The target was RsmD from the Rhizobium/Agrobacterium group, a methyltransferase that modifies a guanine in 16S ribosomal RNA. Its binding site combined the face of a helix, the loop following it and neighbouring strands rich in arginine. The binder was a 66-residue minibinder that laid two helices across this surface. Every structure and every effect on binding described here was computed, and none was measured.

Target sequence, possibly one domain of the protein: MRIVGGEFRGRSLAAPKSNTIRPTIDRTRESLFNILSHAYPESLDGTRILDVFAGTGAVGLEALSRGCRVALFVENGVEGRGLLWENIDALGLHGRARILRRDATKLGSVNNIEPFDVLFADPPYAQGQGEKAFVAAHLGGWLVPGALAILEERADVLVTVDPAFKLLESRTFGDSIMHFYRYEP

Starting binder sequence: MSEQKRKIAEAIERRKAYLREQREKYEELLANGGEDDPDVKKFREEFIYSKEIVEESLREMDEYLQ

Residues are numbered along each chain, and edits always refer to the binder. The starting design served as the current lead until a mutant displaced it.

The first mutant combined Q4R and E46D. Q4, in the binder's first helix, only grazed target G82, while E46, in the second helix, had no lasting contact. Judged against the current lead, the pair conferred improved predicted binding, and both edits were kept. R4 lay against target G82 and L83 and formed a salt bridge with E86, although binder R15 lost a hydrogen bond to the backbone of target W85. D46 still made no steady contact, so the long, positive arginine was the likelier contributor, but neither edit was tested alone.

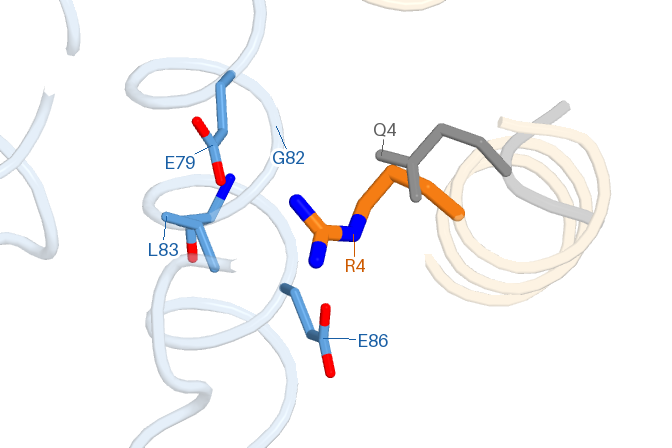
Q4R beside target E79, G82, L83 and E86, with the old side chain in gray, the new one in orange and target residues in blue. Throughout, dashed lines are the polar contacts of just the one model drawn; the text counts only contacts that most of the models share.

Next came R14H, in the first helix, where the arginine had rested on target D89 and formed a salt bridge with it. This edit was predicted to leave the design a better binder than the current lead, and it was carried forward. H14 still lay against D89, now with a hydrogen bond. A shorter, less flexible side chain may have engaged the carboxylate at a lower cost in lost motion.

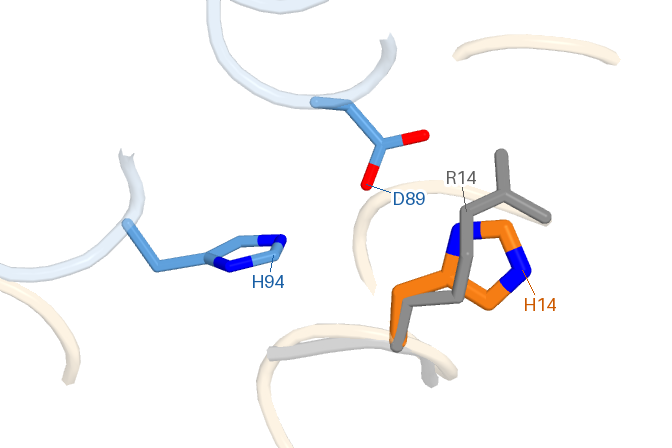
R14H with target D89 and H94.

I8Q and E60T changed two residues, one on each helix, that both leaned on target W85. With these edits introduced, the computed verdict for binding was severe impairment. Neither Q8 nor T60 held a steady contact. Binder A11 and R15 now touched W85, but K7 no longer packed against target E86, nor Y64 against target V78. A polar residue at 8 and a short one at 60 probably covered the tryptophan poorly, though their shares of the loss could not be separated.

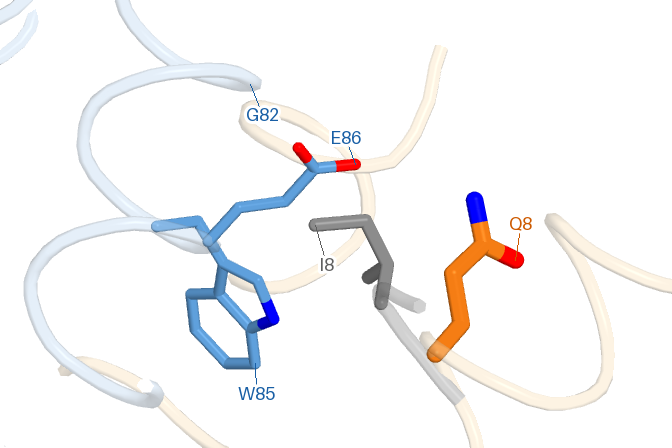
I8Q with target G82, W85 and E86.

Y18H and Y49W replaced two tyrosines, the first resting on target H94 and the second on target V70. In the model, this mutant seemed to bind far less strongly than the current lead. H18 still met H94, whereas W49 found no stable partner. The bulky indole may have fitted badly, or the smaller histidine may have filled its place less well.

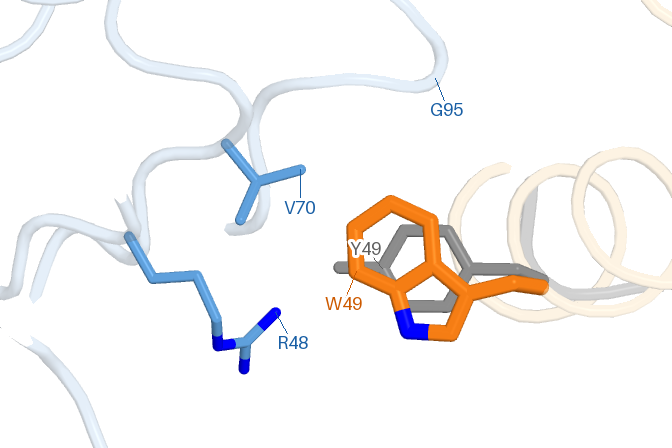
Y49W with target R48, V70 and G95.

Y49E, on its own, exchanged the second helix's aromatic contact with target V70 for an acidic side chain. Judged against the current lead, it conferred improved predicted binding and was adopted. E49 formed salt bridges with target R48 and R69, which apparently outweighed the nearby negative charge of target E114. Binder I53 also gained contact with target G95, and Y64 a hydrogen bond to the backbone of target V78.

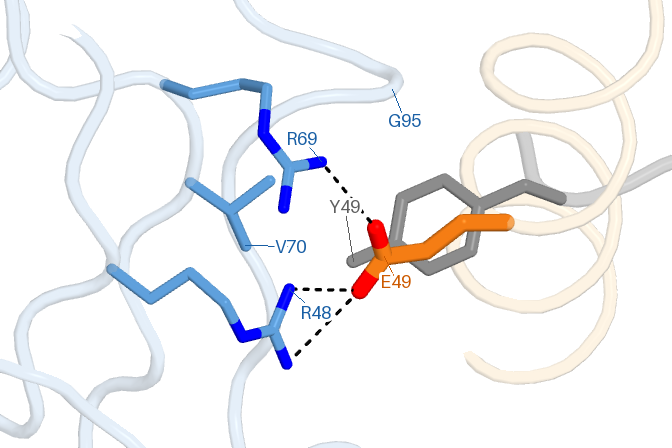
Y49E with target R48, R69, V70 and G95.

The following mutant carried R15L, E49P and S50D. R15 had paired with target D89 and lain against H94, E49 had bridged target R48 and R69, and S50 had sat on target G95. The trio was predicted to leave the design a poorer binder than the current lead. The binder shifted on the target, with L15 only brushing H94, P49 touching N112 and D50 pairing with R98. Losing the bridges at 49 and placing proline in a helix were plausible causes, but the shift made blame hard to assign.

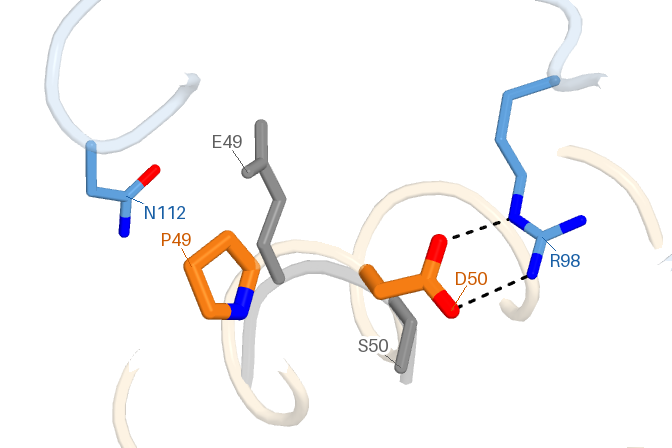
E49P and S50D with target R98 and N112, the old binder laid onto the new pose.

R4K and A11S both fell in the first helix. R4 had contacted target G82, L83 and E86, and A11 had sat against target D89. With this pair introduced, the predicted verdict was a large impairment. K4 made no lasting contact, S11 scarcely reached D89, and binder Y64 lost its hydrogen bond to target V78. Lysine kept the charge but perhaps lacked the reach and flat packing surface of arginine. Serine, which favors helices less than alanine does, may also have contributed.

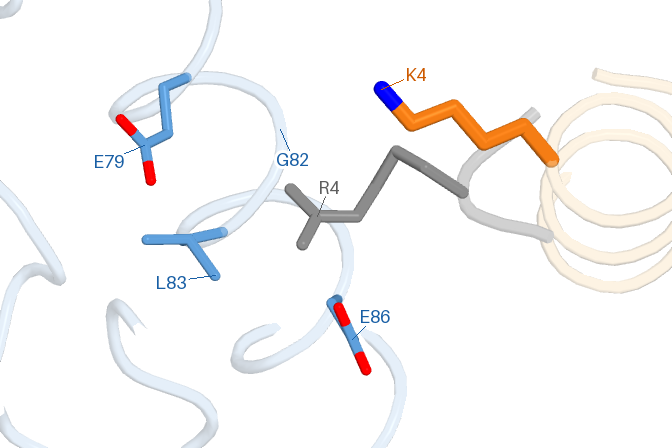
R4K with target E79, G82, L83 and E86.

Y18L altered the tyrosine that by then lay across target H94 and G95. The mutant seemed, by prediction, to bind far less strongly than the current lead. L18 retained H94 but no longer covered G95. Together with the earlier mutant containing histidine here, this suggested that the target's loop was best matched by a large aromatic side chain.

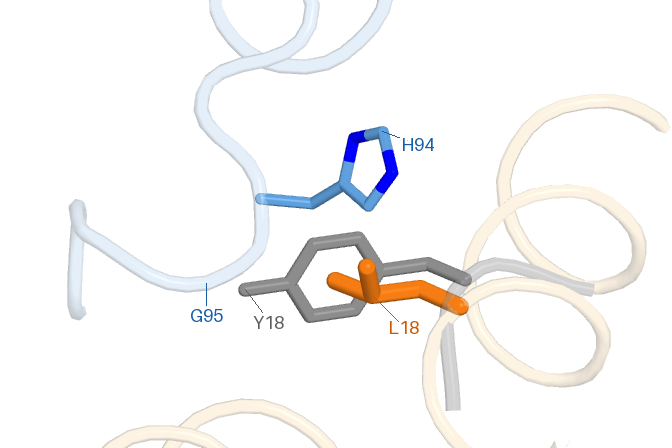
Y18L with target H94 and G95.

E60K reversed the charge of a second-helix residue that rested on target W85. Judged against the current lead, it conferred greatly diminished predicted binding. The model could not place this binder with confidence, so no new contacts could be read. Repulsion was a reasonable guess, since target R81 had paired with E60 in the starting design and target R101 lay nearby.

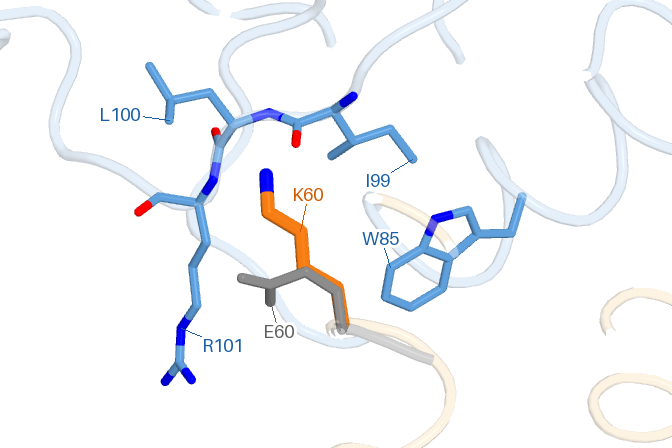
E60K with target W85, I99, L100 and R101, the mutant laid onto the earlier design's pose.

I8L swapped the isoleucine against target W85 for its isomer. It was predicted to leave the binder essentially unchanged, and the current lead stayed. L8 met W85 much as I8 had. Given that glutamine had lost this contact, nonpolar bulk appeared to matter more than the exact branching.

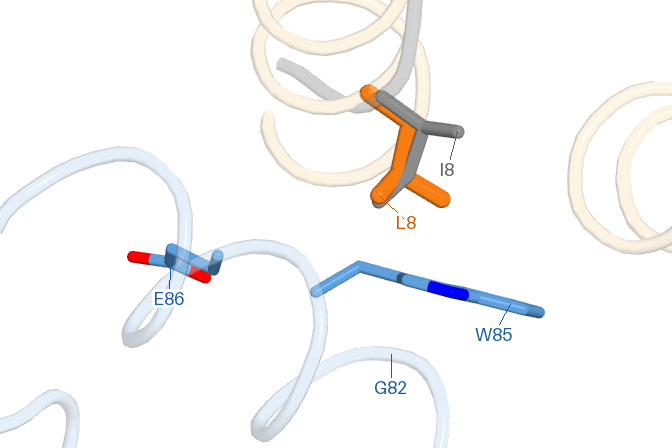
I8L with target G82, W85 and E86.

E49F and E60T changed the glutamate bridging target R48 and R69 and the one lying on target W85. With both introduced, the computed verdict for binding was impairment. F49 settled on target V70, as the original tyrosine had, and T60 hardly reached W85. Giving up the salt bridges and shortening residue 60 could each have been costly.

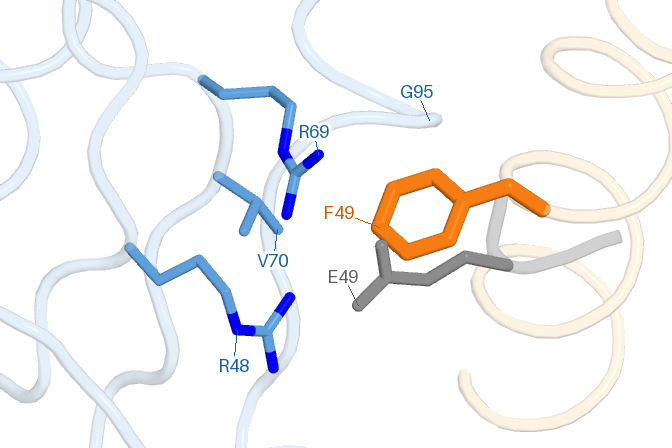
E49F with target R48, R69, V70 and G95.

R15A, E56S and S57N arrived together. R15 had engaged target D89 and H94, E56 had formed a salt bridge with target R98, and S57 had only skimmed target A97. This mutant seemed to bind more strongly than the current lead in the prediction, and all three edits were kept. N57 hydrogen-bonded to the backbone of target A97 and I99, S56 lay against R98 and hydrogen-bonded to it, and binder I53 gained contact with target R96. A15 barely reached H94. An asparagine amide can both donate and accept hydrogen bonds, which suits an exposed strand edge. That may have offset the lost salt bridges, although no mutant isolated it.

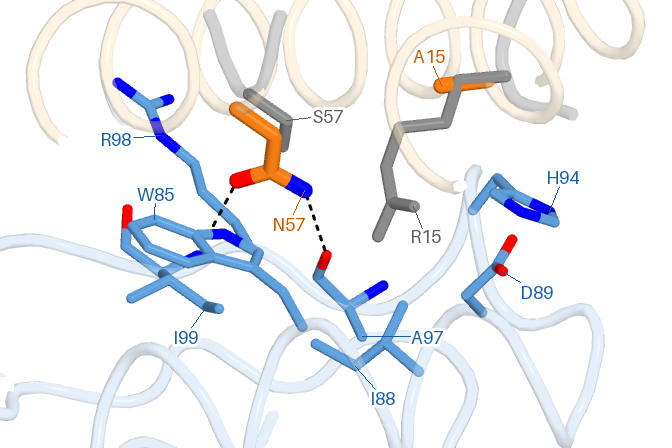
S57N and R15A with target W85, I88, D89, H94, A97, R98 and I99.

S50G removed the small side chain that sat on target G95. Judged against the current lead, it conferred no appreciable change in predicted binding and was not retained. G50 made only a faint contact with G95, suggesting that the serine had added little.

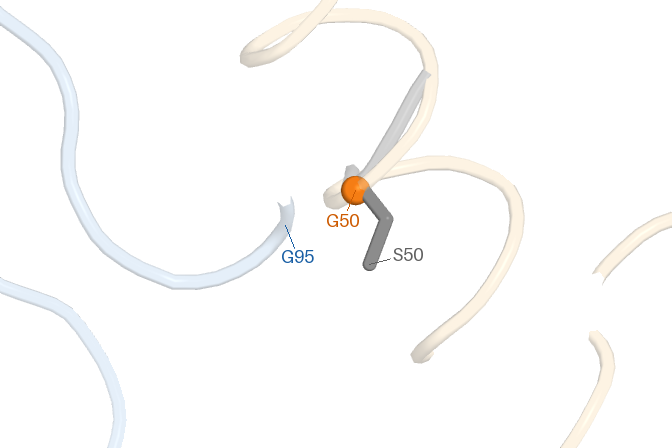
S50G with target G95.

Another mutant combined R4Y, E49D and I53M. At that stage R4 lay on target G82 and L83, E49 bridged target R48 and R69, and I53 nestled among target V70, G95, R96 and R98. The combination was predicted to leave the design a poorer binder than the current lead. Y4 touched target E79 and L83, M53 traded target G95 for A97, and D49 had no steady partner. Aspartate was probably too short to reach the arginines, though the other edits could have shared the blame.

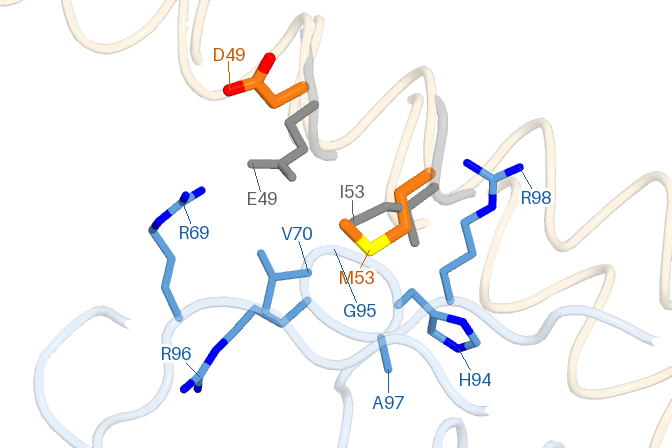
I53M and E49D with target R69, V70, H94, G95, R96, A97 and R98.

E60Q took the charge from the glutamate on target W85 while preserving its length. With it introduced, the predicted verdict was no real change, and the current lead stayed. Q60 still rested on W85 and added hydrogen bonds to the backbone of target I99 and R101, while binder S56 stopped packing against target R98. Set beside the threonine and lysine mutants, this implied that position 60 needed reach and no positive charge, but did not have to be acidic.

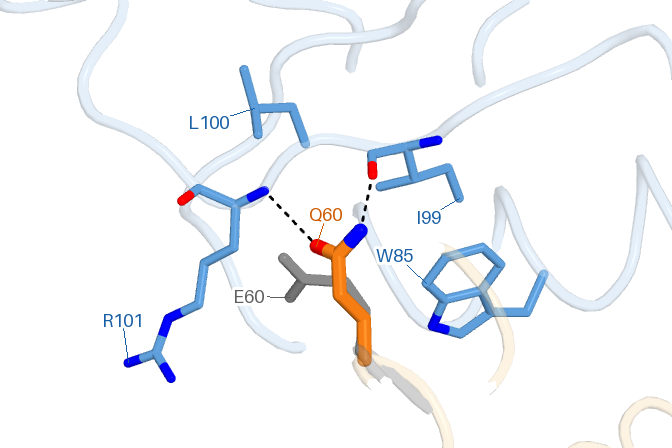
E60Q with target W85, I99, L100 and R101.

R4W, N57P and Y64W were also tried together. R4 had lain on target G82 and L83, and N57 had bonded to the backbone of target A97 and I99. Y64 had covered target V78, R81, G82 and W85, with a hydrogen bond to the V78 backbone. In the model, the mutant seemed to bind far less strongly than the current lead. The binder moved, and although W4 spread over target K17, E79, G82 and L83 and hydrogen-bonded to E86, P57 merely touched I99 and W64 kept only V78. Binder I8 lost target W85, and E49 lost target R69. Proline cannot reproduce asparagine's hydrogen bonds and may have distorted the helix, while either tryptophan could have forced the shift.

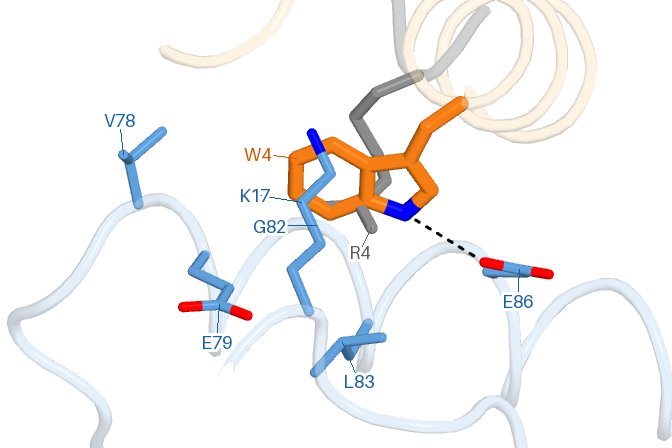
R4W with target K17, V78, E79, G82, L83 and E86.

The best design overall therefore carried Q4R, R14H, R15A, E46D, Y49E, E56S and S57N. It was predicted to bind far better than the starting design, with a confidently modelled interface.

Final binder sequence: MSERKRKIAEAIEHAKAYLREQREKYEELLANGGEDDPDVKKFREDFIESKEIVESNLREMDEYLQ

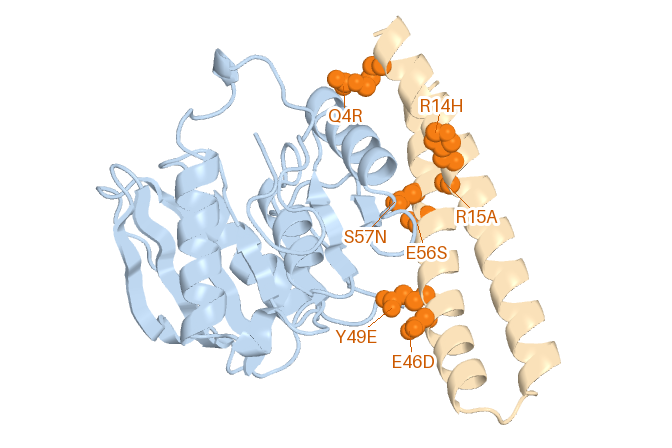
The whole final complex, with the target in pale blue, the binder in pale orange and the side chains that differ from the start as orange spheres.

On this target, the predictions favored a binder that surrounded W85, using an aliphatic residue at 8, glutamate or glutamine at 60, and M61 and Y64 alongside. Along the same target helix, they favored histidine at 14 against D89, and the best design held arginine at 4 over G82 and L83, with K7 pairing with E86. The target's H94 and G95 were best covered by tyrosine at 18. Its R48 and R69 called for glutamate at 49, while its strand from A97 to I99 was well served by I53, S56 and N57, though these were never tested singly.

The clearest things to avoid, by prediction, were lysine at 60 and leucine at 18. Evidence from combined edits also argued against a polar residue at 8, a short one at 60, replacing R4 or Y64, proline in the second helix, and anything at 49 unable to pair with the target's arginines.